The target is ribulose-phosphate 3-epimerase from Verrucomicrobiota.

Target sequence: MFYDFSVQSQSPIDYSQSLVASSILASDFSQLETEIRRVSNAGSDWIHCDVMDGHFVDNISFGPTFVRAVSEHASLPLDTHLMIDRPDHYLERFLPFCNSIISHVEAHHDVAQTLSRVRHANRLAGLALNPETPLERVIPYFGMFDILLVMTVHPGFGGQAFIPATLEKIQQANQLREKKAASFHIAVDGGIDPQTAPLCRSAGANVFVAGTAIFKASNMQTAIQSIRQ

Starting minibinder sequence: SYDEIREILKEVLKEWIEELEENLPARAAYIIFLIDDDEDDEFIEEEIEELIKVVRKKRKSGNNKDIDQVLKLLKEQKYDDLKERIKEQ

Folding the sequences together gives this model.
């Protein structure tokens, strides 16, 4: 099997600007189109789709049909986070609707092959790791992904408190990125709000995934601006 | 290039080991790069023996967290012989 190395020579990722990815999981699904318009008008940069299969995490969220519906109403890039045990089995069902696909290093798949399939489809390839997983588990894949997602809570449920111990992993990833080991976004997801986002930014994160802090805020635009800054 | 990326990663992993000699995940990742780059067999074996010394120390103290992560890394990267060697400790 030959990898298409031309995908891996893409332009460097510009991580100089903070981006806010709003987790649609925290929205009111009965008003999905309205919620998508509201978060887009409030200045979100990406819409983050949390896919959970009940096996990788002890929760079930939604699948490709829902993500397609989001894509039909969204003017923003879709950032899809696959918290599923066999992301390689379902990848093709998500690719048409998503600008990026993030799989987990802890899931049961050939990680390098999954990353390559996403990039070959001209999408941003992301790799995520859970709080207990050391960065060294993903180091063999440097150069193969465009997004590193450092989970700042244990995945599966919203509303969990931010885990400060994960800041060290963000710092380690940023050290490698600044030494030009690879070019990628450093994204954080879990307990992200106006108080925790600055801690992650200081550690080197540049993409902030937030859900309830945005969709349940009294002023959504202010919440997004506070997380970005 | 991948070659340039891998050289930077090896240098940083070596620095992390120097900062904390009992950093098992860093030692395991470093050895993987040495093997993949066809480094000298004697040098690779010396690094494996240093890793094993740390594994033995951590098992003696009952601290298996990092050992479990090393075994997962070695399984994922298909270094079954080294994985089994670590498990035997």
């Amino acid at each position: 099997m030959f990898y298409d190395f031309s995908v891996q020579s893409q332009s460097p990722i510009d991580y100089s600007q903070s981006l806010v990815a709003s987790s649609i999981l925290a929205s009111d699904f009965s008003q999905l189109e309205t919620e998508i318009r509201r978060v887009s008008n409030a200045g979100s940069d990406w819409i983050h789709c949390d896919v959970m299969d009940g096996h990788f995490v002890d929760n079930i969220s939604f699948g490709p049909t829902f993500v397609r519906a989001v894509s039909e109403h969204a003017s923003l890039p879709l950032d899809t986070h696959l918290m599923i045990d066999r992301p390689d089995h379902y990848l093709e069902r998500f690719l048409p609707f998503c600008n990026s696909i993030i799989s987990h290093v802890e899931a049961h798949h050939d990680v390098a092959q999954t990353l390559s399939r996403v990039r070959h489809a001209n999408r941003l390839a992301g790799l995520a790791l859970n709080p207990e997983t050391p960065l060294e588990r993903v180091i063999p894949y440097f150069g193969m992904f465009d997004i590193l997602l450092v989970m700042t809570v244990h995945p599966g449920f919203g509303g969990q408190a931010f885990i400060p111990a994960t800041l060290e992993k963000i710092q380690q990833a940023n050290q490698l990125r600044e030494k030009k080991a690879a070019s990628f976004h450093i994204a954080v997801d879990g307990g992200i709000d106006p108080q925790t986002a600055p801690l992650c930014r200081s550690a080197g994160a540049n993409v902030f995934v937030a859900g309830t802090a945005i969709f349940k805020a009294s002023n959504m635009q202010t919440a997004i601006q506070s997380i970005r800054q | 290039s991948y070659d340039e990326i891998r050289e930077i990663l090896k240098e940083v992993l070596k620095e992390w080991i120097e900062e904390l000699e009992e950093n098992l995940p860093a030692r395991a990742a470093y050895i993987i790069f040495l093997i993949d780059d066809d480094e000298d067999d004697e040098f690779i074996e010396e690094e494996i023996e240093e890793l094993i010394k740390v594994v033995r120390k951590k098992r003696k103290s009952g601290n298996n967290k990092d050992i479990d992560q090393v075994l997962k890394l070695l399984k994922e990267q298909k270094y079954d012989d080294l994985k089994e060697r670590i498990k035997e400790q």

All structures and binding outcomes here are computed predictions, and none has been measured.

## Variant 1

Do I5R, K72A, E76Q and Q77T make the starting design a better binder?

Result: No, it is predicted to be a worse one. On binder helix 4, Q76 loses the salt bridge E76 makes with target R137, and A72 only grazes that arginine. The shorter T77 gives up packing on target P140 and a hydrogen bond to target Y141. On helix 1, R5 adds contact with target A182, but binder W16 loses its hydrogen bond to target Q175. The helix 4 losses plausibly outweigh the gains, and the starting design remains the current lead.

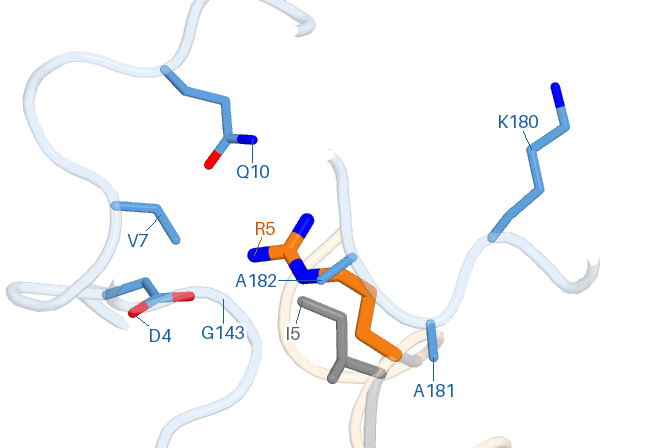
I5R beside target G143, K180, A181 and A182, with the old side chain gray, the new one orange and target residues blue. Throughout, dashed lines are the polar contacts of just the one model drawn; the discussion ignores those that don't recur across predictions.

## Variant 2

After I5E, E15D, P25K and K78Y, how well does the binder bind?

Result: Probably far less well, as the prediction finds no reliable placement for it. In the current lead, I5 rests on target A181, E15 forms a salt bridge with target K179, and P25 lies against target P134 and E136. Binder K78 has no steady contact. A shorter acid at 15 and new charges at two packing positions could each be costly.

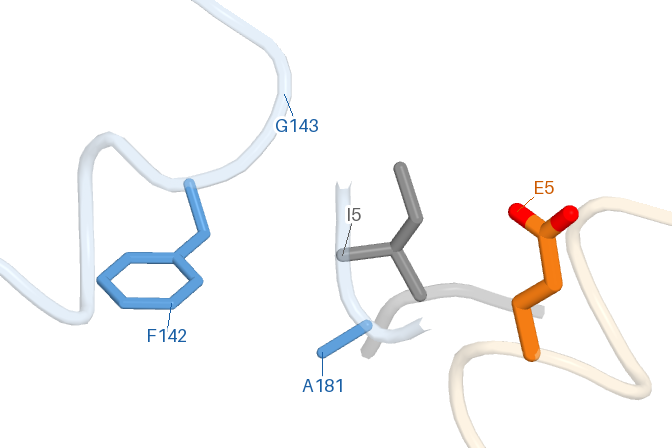
I5E, overlaid on the earlier pose, near target F142, G143 and A181.

## Variant 3

How does the variant with Y2E, I5R, L20R and Q69N bind compared with the current lead?

Result: It is predicted to bind more tightly. Where binder I5 touches only target A181, the longer R5 also reaches F142 and G143 and hydrogen bonds to the A181 backbone. In a binder loop, R20 replaces an unengaged leucine and forms a salt bridge with target E168. Binder N69 preserves the contacts with target P134 and R137, while Y2E removes only a glancing touch. The arginines are the likeliest contributors, though neither is tested alone. All four substitutions carry forward in the new lead.

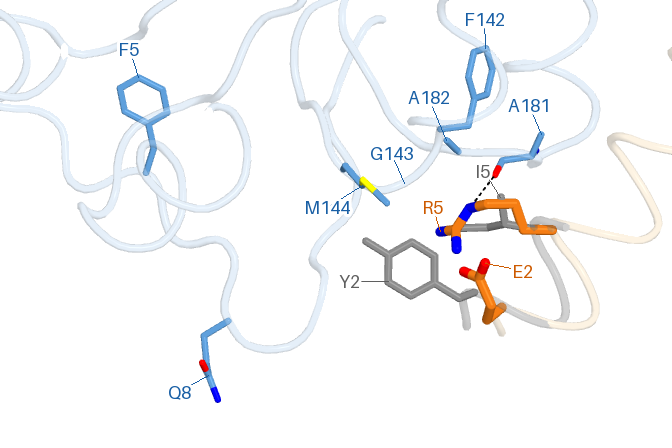
I5R and Y2E near target F142, G143, M144 and A181.

## Variant 4

Do R5Q, W16S, R20K and K72Y improve on the current lead?

Result: No, the predicted binding is far worse, with no dependable pose. In the lead, W16 packs against target E136, I139, Q172 and L176 and hydrogen bonds to Q175. Serine is much too small to fill that space, which may explain the drop. However, the other substitutions also alter residues that contact target A181, E168 and R137.

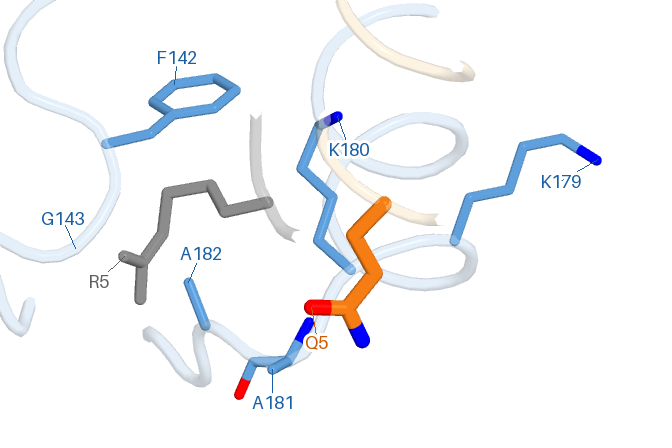
R5Q near target F142, G143 and A181.

## Variant 5

After R20K, P25D, A29Q and K72Y, how well does the binder bind?

Result: Probably much less well, according to the model. Binder K20 fails to keep the salt bridge with target E168, and D25 puts a negative charge beside target E136. Binder Q29 adds packing on target I139 and Y72 still lies against target R137, but binder N69 and E76 lose their polar bonds to that arginine. Repulsion and lost pairings seem to outweigh the added packing.

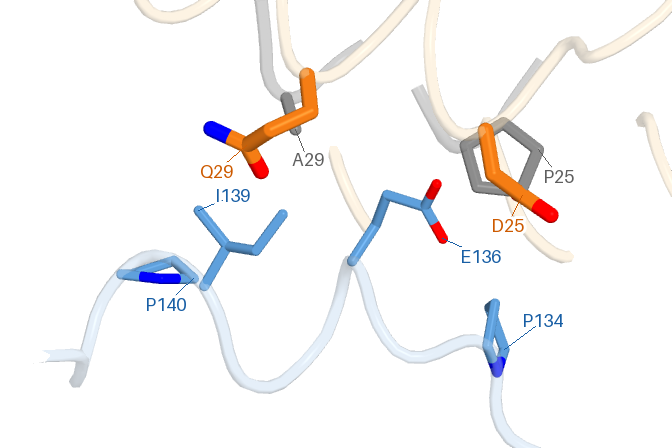
P25D and A29Q beside target P134, E136, I139 and P140.

## Variant 6

How does the variant with R5A, L13K, W16Y and E76Q compare with the current lead?

Result: It is expected to bind far more weakly, and its position on the target is uncertain. Alanine lacks the reach of binder R5, tyrosine covers less surface than W16, and Q76 cannot form a salt bridge with target R137. Binder L13 only brushes target E136 and I139, but lysine there may bring charge too near the hydrophobic patch.

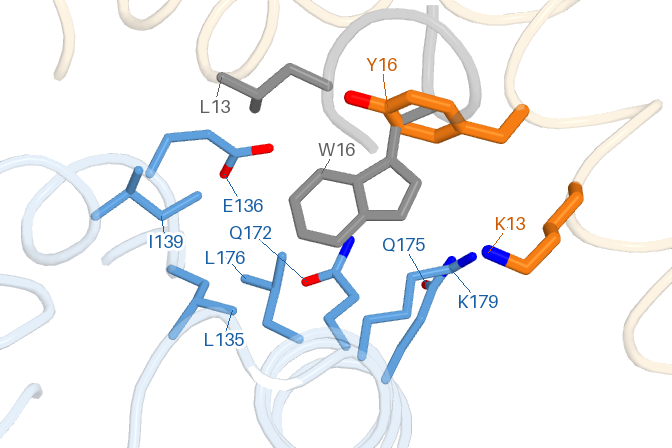
W16Y and L13K, overlaid on the earlier pose, near target E136, I139, Q175 and L176.

## Variant 7

Do R5K, L13S, N23Q and L73M make this a better binder?

Result: No, it is modelled as a far worse one, without a trustworthy pose. In the current lead, R5 bonds to the backbone of target A181 and L73 rests on target R137, while L13 and N23 hardly meet the target. These contacts do not readily explain so large a drop. Leucine at 13 may help support the binder's own fold.

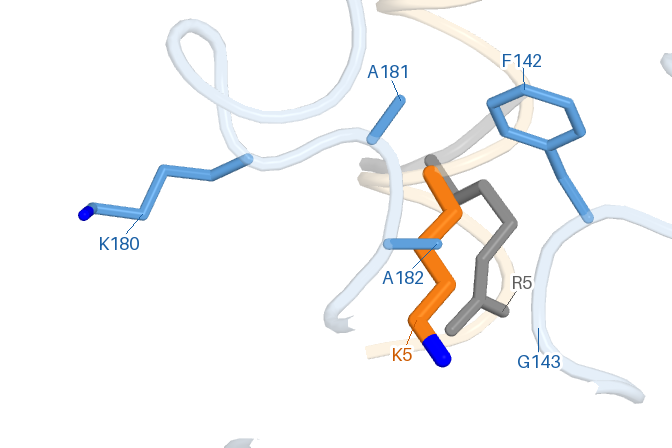
R5K, overlaid on the earlier pose, near target F142, G143 and A181.

## Variant 8

After V12I, E15A, P25A and K72F, how well does the binder bind?

Result: Probably far less well, and no convincing complex is predicted. The lead's V12 fits against target L176 and K179, where isoleucine could be crowded. Alanine cannot supply the hydrogen bond from binder E15 to target Q175, nor the rigid ring of P25 against target P134 and E136. K72F removes a like charge near target R137, but any benefit fails to rescue the set.

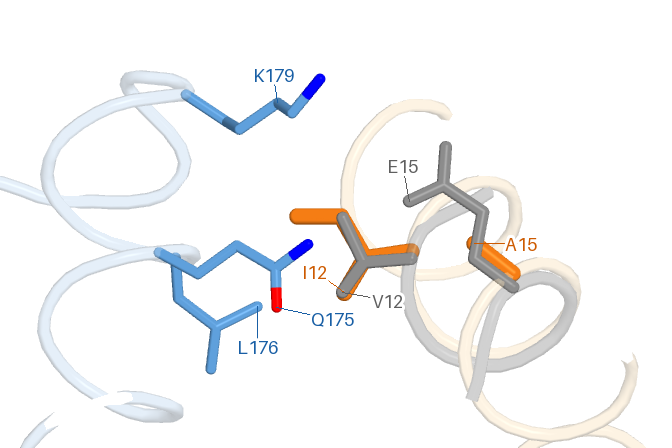
V12I and E15A beside target Q175, L176 and K179.

## Variant 9

How does the variant with L9R, V12L, F33M and E76K bind relative to the current lead?

Result: Its computed binding is far weaker, with no settled placement. In the lead, L9 sits among target I139, F142, L176 and A181, and binder V12 and F33 touch the same largely nonpolar surface. Arginine probably suits that surface poorly. E76K also turns the acidic partner of target R137 into a like charge.

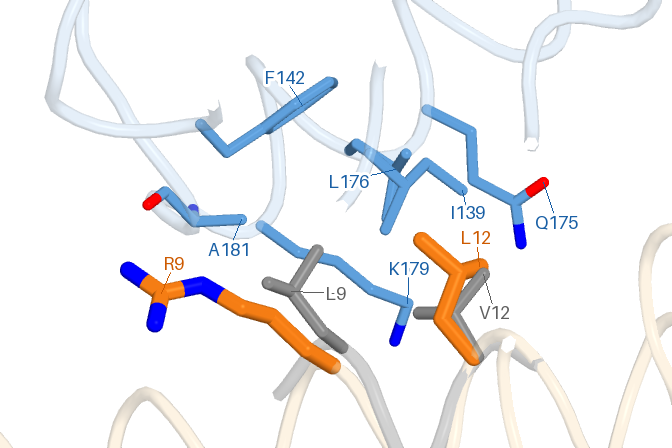
L9R and V12L, overlaid on the earlier pose, near target I139, F142, L176 and K179.

## Variant 10

Do R5F, W16Y, R20M and E76T make the current lead a better binder?

Result: No, the prediction is a far worse one that cannot be placed reliably. M20 and T76 lack the charges for the lead's salt bridges with target E168 and R137. The F5 side chain cannot hydrogen bond to target A181, and Y16 shrinks the ring lying on target I139 and L176. Any of these changes could contribute.

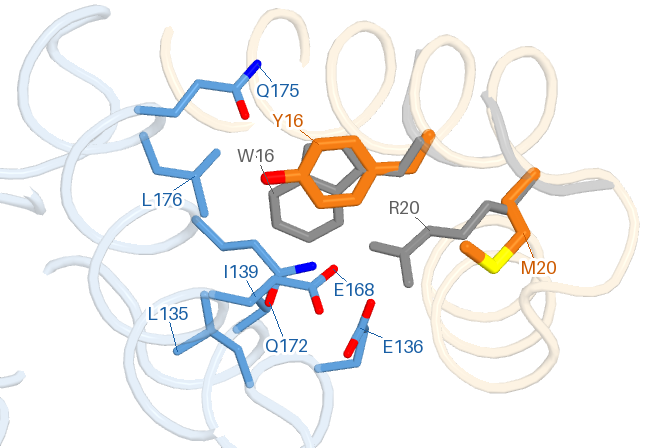
W16Y and R20M, overlaid on the earlier pose, near target I139, E168, Q172 and L176.

## Variant 11

After R6H, L9I, S61A and E76Q, how well does the binder bind?

Result: Probably better than before, the model predicts. Binder Q76 trades a salt bridge for hydrogen bonds to the backbone and side chain of target R137 and to target Y141, packing against both. Binder I9 retains only target I139 among leucine's partners, while H6 and A61 make no steady contact. Elsewhere, the backbone of binder A26 gains a hydrogen bond to target E136, though binder N69 loses its bond to R137.

Glutamine's amide can both donate and accept hydrogen bonds, which may explain the gain. Yet Q76 makes no steady contact in variant 1, alongside A72 and T77, so its value appears to depend on its neighbors. All four substitutions carry forward, and this variant becomes the current lead.

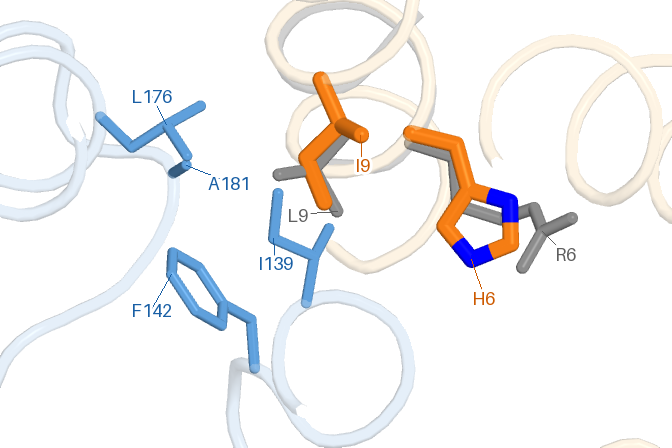
L9I and R6H near target I139, F142, L176 and A181.

## Variant 12

How does the variant with P25E, K65A, D66S and Q76D compare with the current lead?

Result: It is predicted to bind more weakly. The shorter D76 loses glutamine's contacts with target R137 and Y141, and neighboring binder Q77 lets go of target P140 and Y141. Binder E25 still touches target P134 and E136, and positions 65 and 66 have little contact to lose. The loosening of helix 4 is a likely cause, despite a regained salt bridge between binder E15 and target K179.

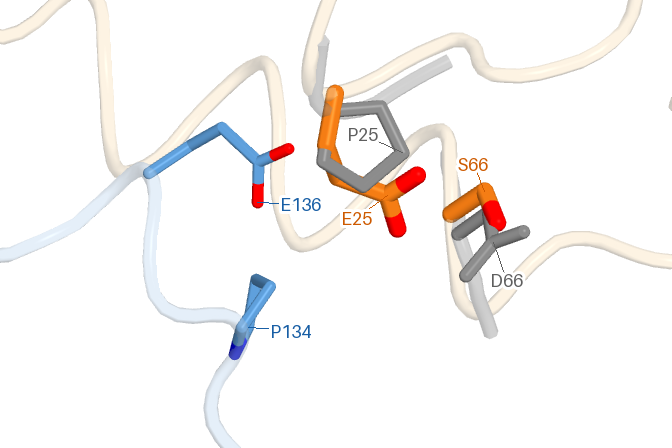
P25E and D66S with target P134 and E136.

## Variant 13

Do I8V, W16F, N23Q and Q77R make this a better binder?

Result: No, it is expected to be far worse, and its pose is unresolved. Phenylalanine is aromatic but lacks both the breadth of binder W16 and a ring NH to bond with target Q175. V8 trims a side chain resting on target K179 and A181, and R77 replaces a hydrogen bond partner of target Y141. These seem likelier causes than N23Q, at a position that only skims target E136.

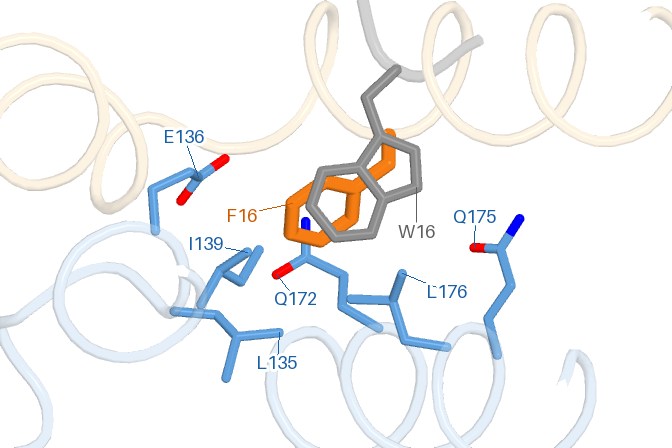
W16F, overlaid on the earlier pose, near target E136, I139, Q172, Q175 and L176.

## Variant 14

After P25E, A26V, K65L and L73Y, how well does the binder bind?

Result: Probably much less well, by the prediction. Binder E25 loses proline's contact with target E136, and V26 touches E136 without the backbone hydrogen bond that alanine makes. Binder L65 stays clear of the target. Y73 keeps leucine's partners, target E136 and R137, but its bulk may disturb helix 4: binder N69 and K72 lose their packing, and Q76 loses its bond to the R137 backbone.

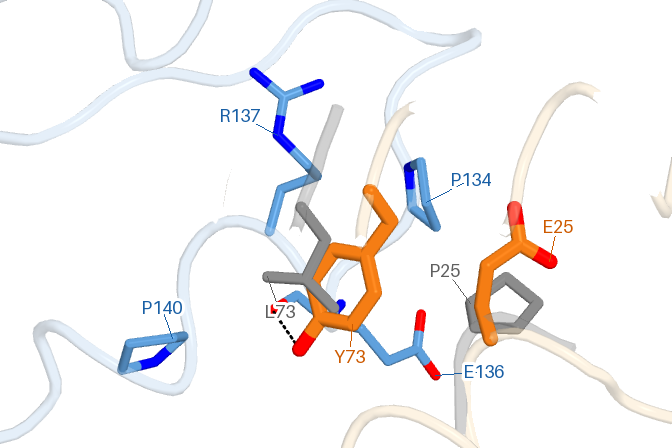
L73Y and P25E beside target P134, E136, R137 and P140.

## Variant 15

How does the variant with V12L, L13I, F33Y and N69Y bind compared with the current lead?

Result: It binds far more weakly in the model, which gives no reliable pose. In the lead, V12 meets target Q175, L176 and K179, F33 covers target I139 and P140, and N69 rests on target P134. All three side chains grow, while L13I changes the branching at a marginal contact. Crowding is a reasonable guess, even though some of these changes look conservative.

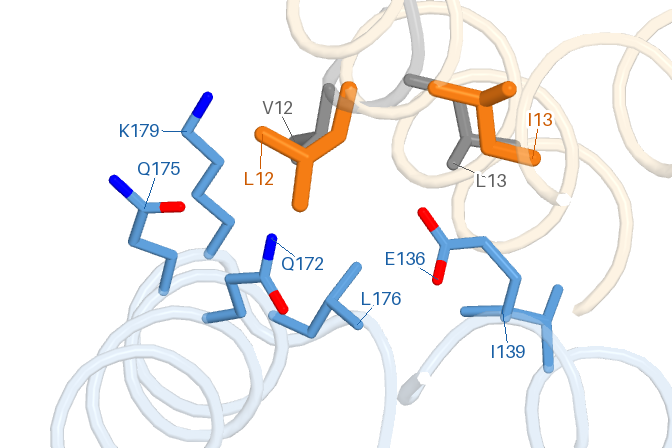
V12L and L13I near target I139, Q175, L176 and K179.

## Variant 16

Do E22D, P25Y, A26T and K65S improve the binder?

Result: No, its predicted binding is worse. Binder Y25 retains contact with target P134 and E136, and T26 offers E136 a hydrogen bond in place of the one from alanine's backbone. D22 and S65 have no steady target partner. The cost may lie elsewhere, since binder R20 switches its salt bridge from target E168 to E136, and binder V12 and E15 lose their contacts with target Q175.

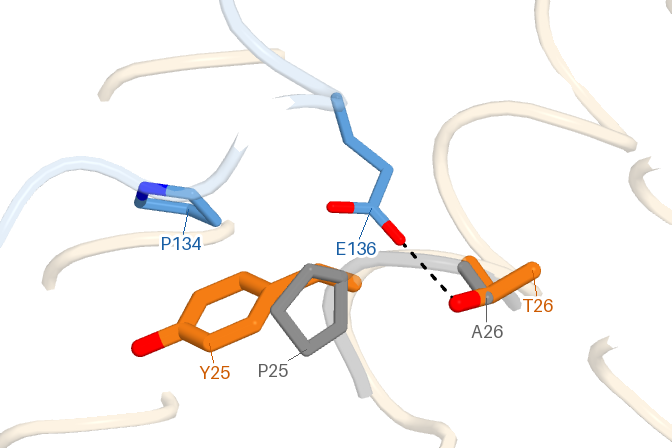
P25Y and A26T beside target P134 and E136.

## Variant 17

After R5K, L13Y, P25N and Q76F, how well does the binder bind?

Result: Probably far less well, with no dependable complex predicted. The F76 side chain cannot make glutamine's hydrogen bonds to target R137 and Y141. Binder Y13 adds bulk near target I139, N25 removes the ring against target P134, and K5 alters the contact with target F142 and A181. Their separate effects cannot be told apart.

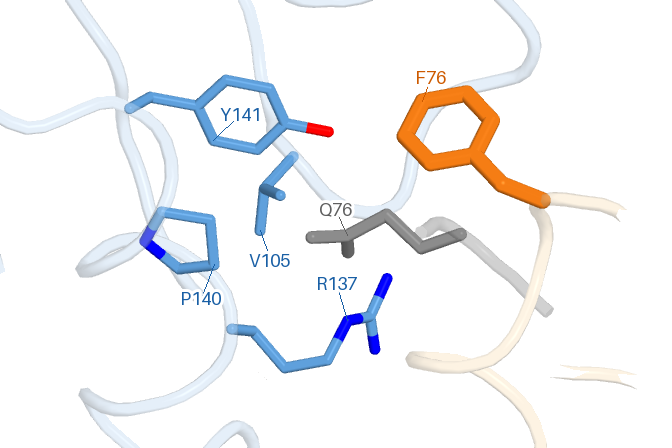
Q76F, overlaid on the earlier pose, near target V105, R137, P140 and Y141.

## What the predictions favor

The best design is variant 11, predicted to bind far better than the start. It carries Y2E, I5R, R6H, L9I, L20R, S61A, Q69N and E76Q.

Final sequence: SEDERHEIIKEVLKEWIEEREENLPARAAYIIFLIDDDEDDEFIEEEIEELIKVVRKKRKAGNNKDIDNVLKLLKQQKYDDLKERIKEQ

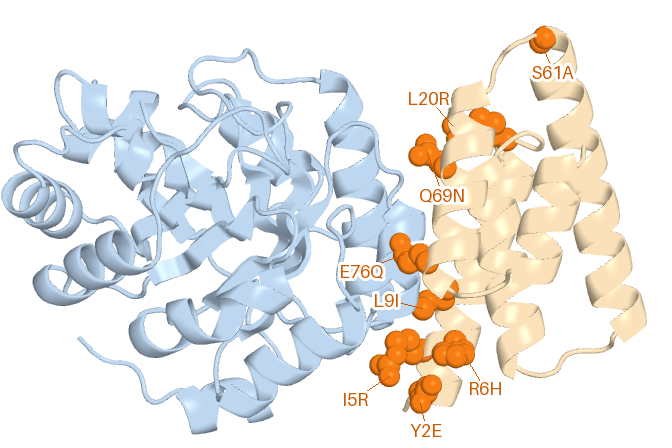
The whole final complex, with the target pale blue, the binder pale orange and side chains that differ from the start as orange spheres.

The predictions favor a close nonpolar fit around target I139 and L176, using binder tryptophan at 16, valine at 12, isoleucine or leucine at 9 and phenylalanine at 33, with leucine kept nearby at 13. At the edges, they favor binder I8 against target K179 and A181, R5 reaching target F142 and A181, and R20 pairing with target E168.

Target P134 and E136 appear best served by compact binder residues, namely P25, A26 and A29. Target R137, P140 and Y141 are matched by the amides of binder Q76 and Q77, with K72 and L73 packing on the arginine.

The predictions argue against shrinking binder W16, enlarging V12, replacing L13 or P25, putting charge into the nonpolar patch, or shortening the side chains at 76 and 77. Because every substitution comes in a group, these preferences are inferences from combined changes.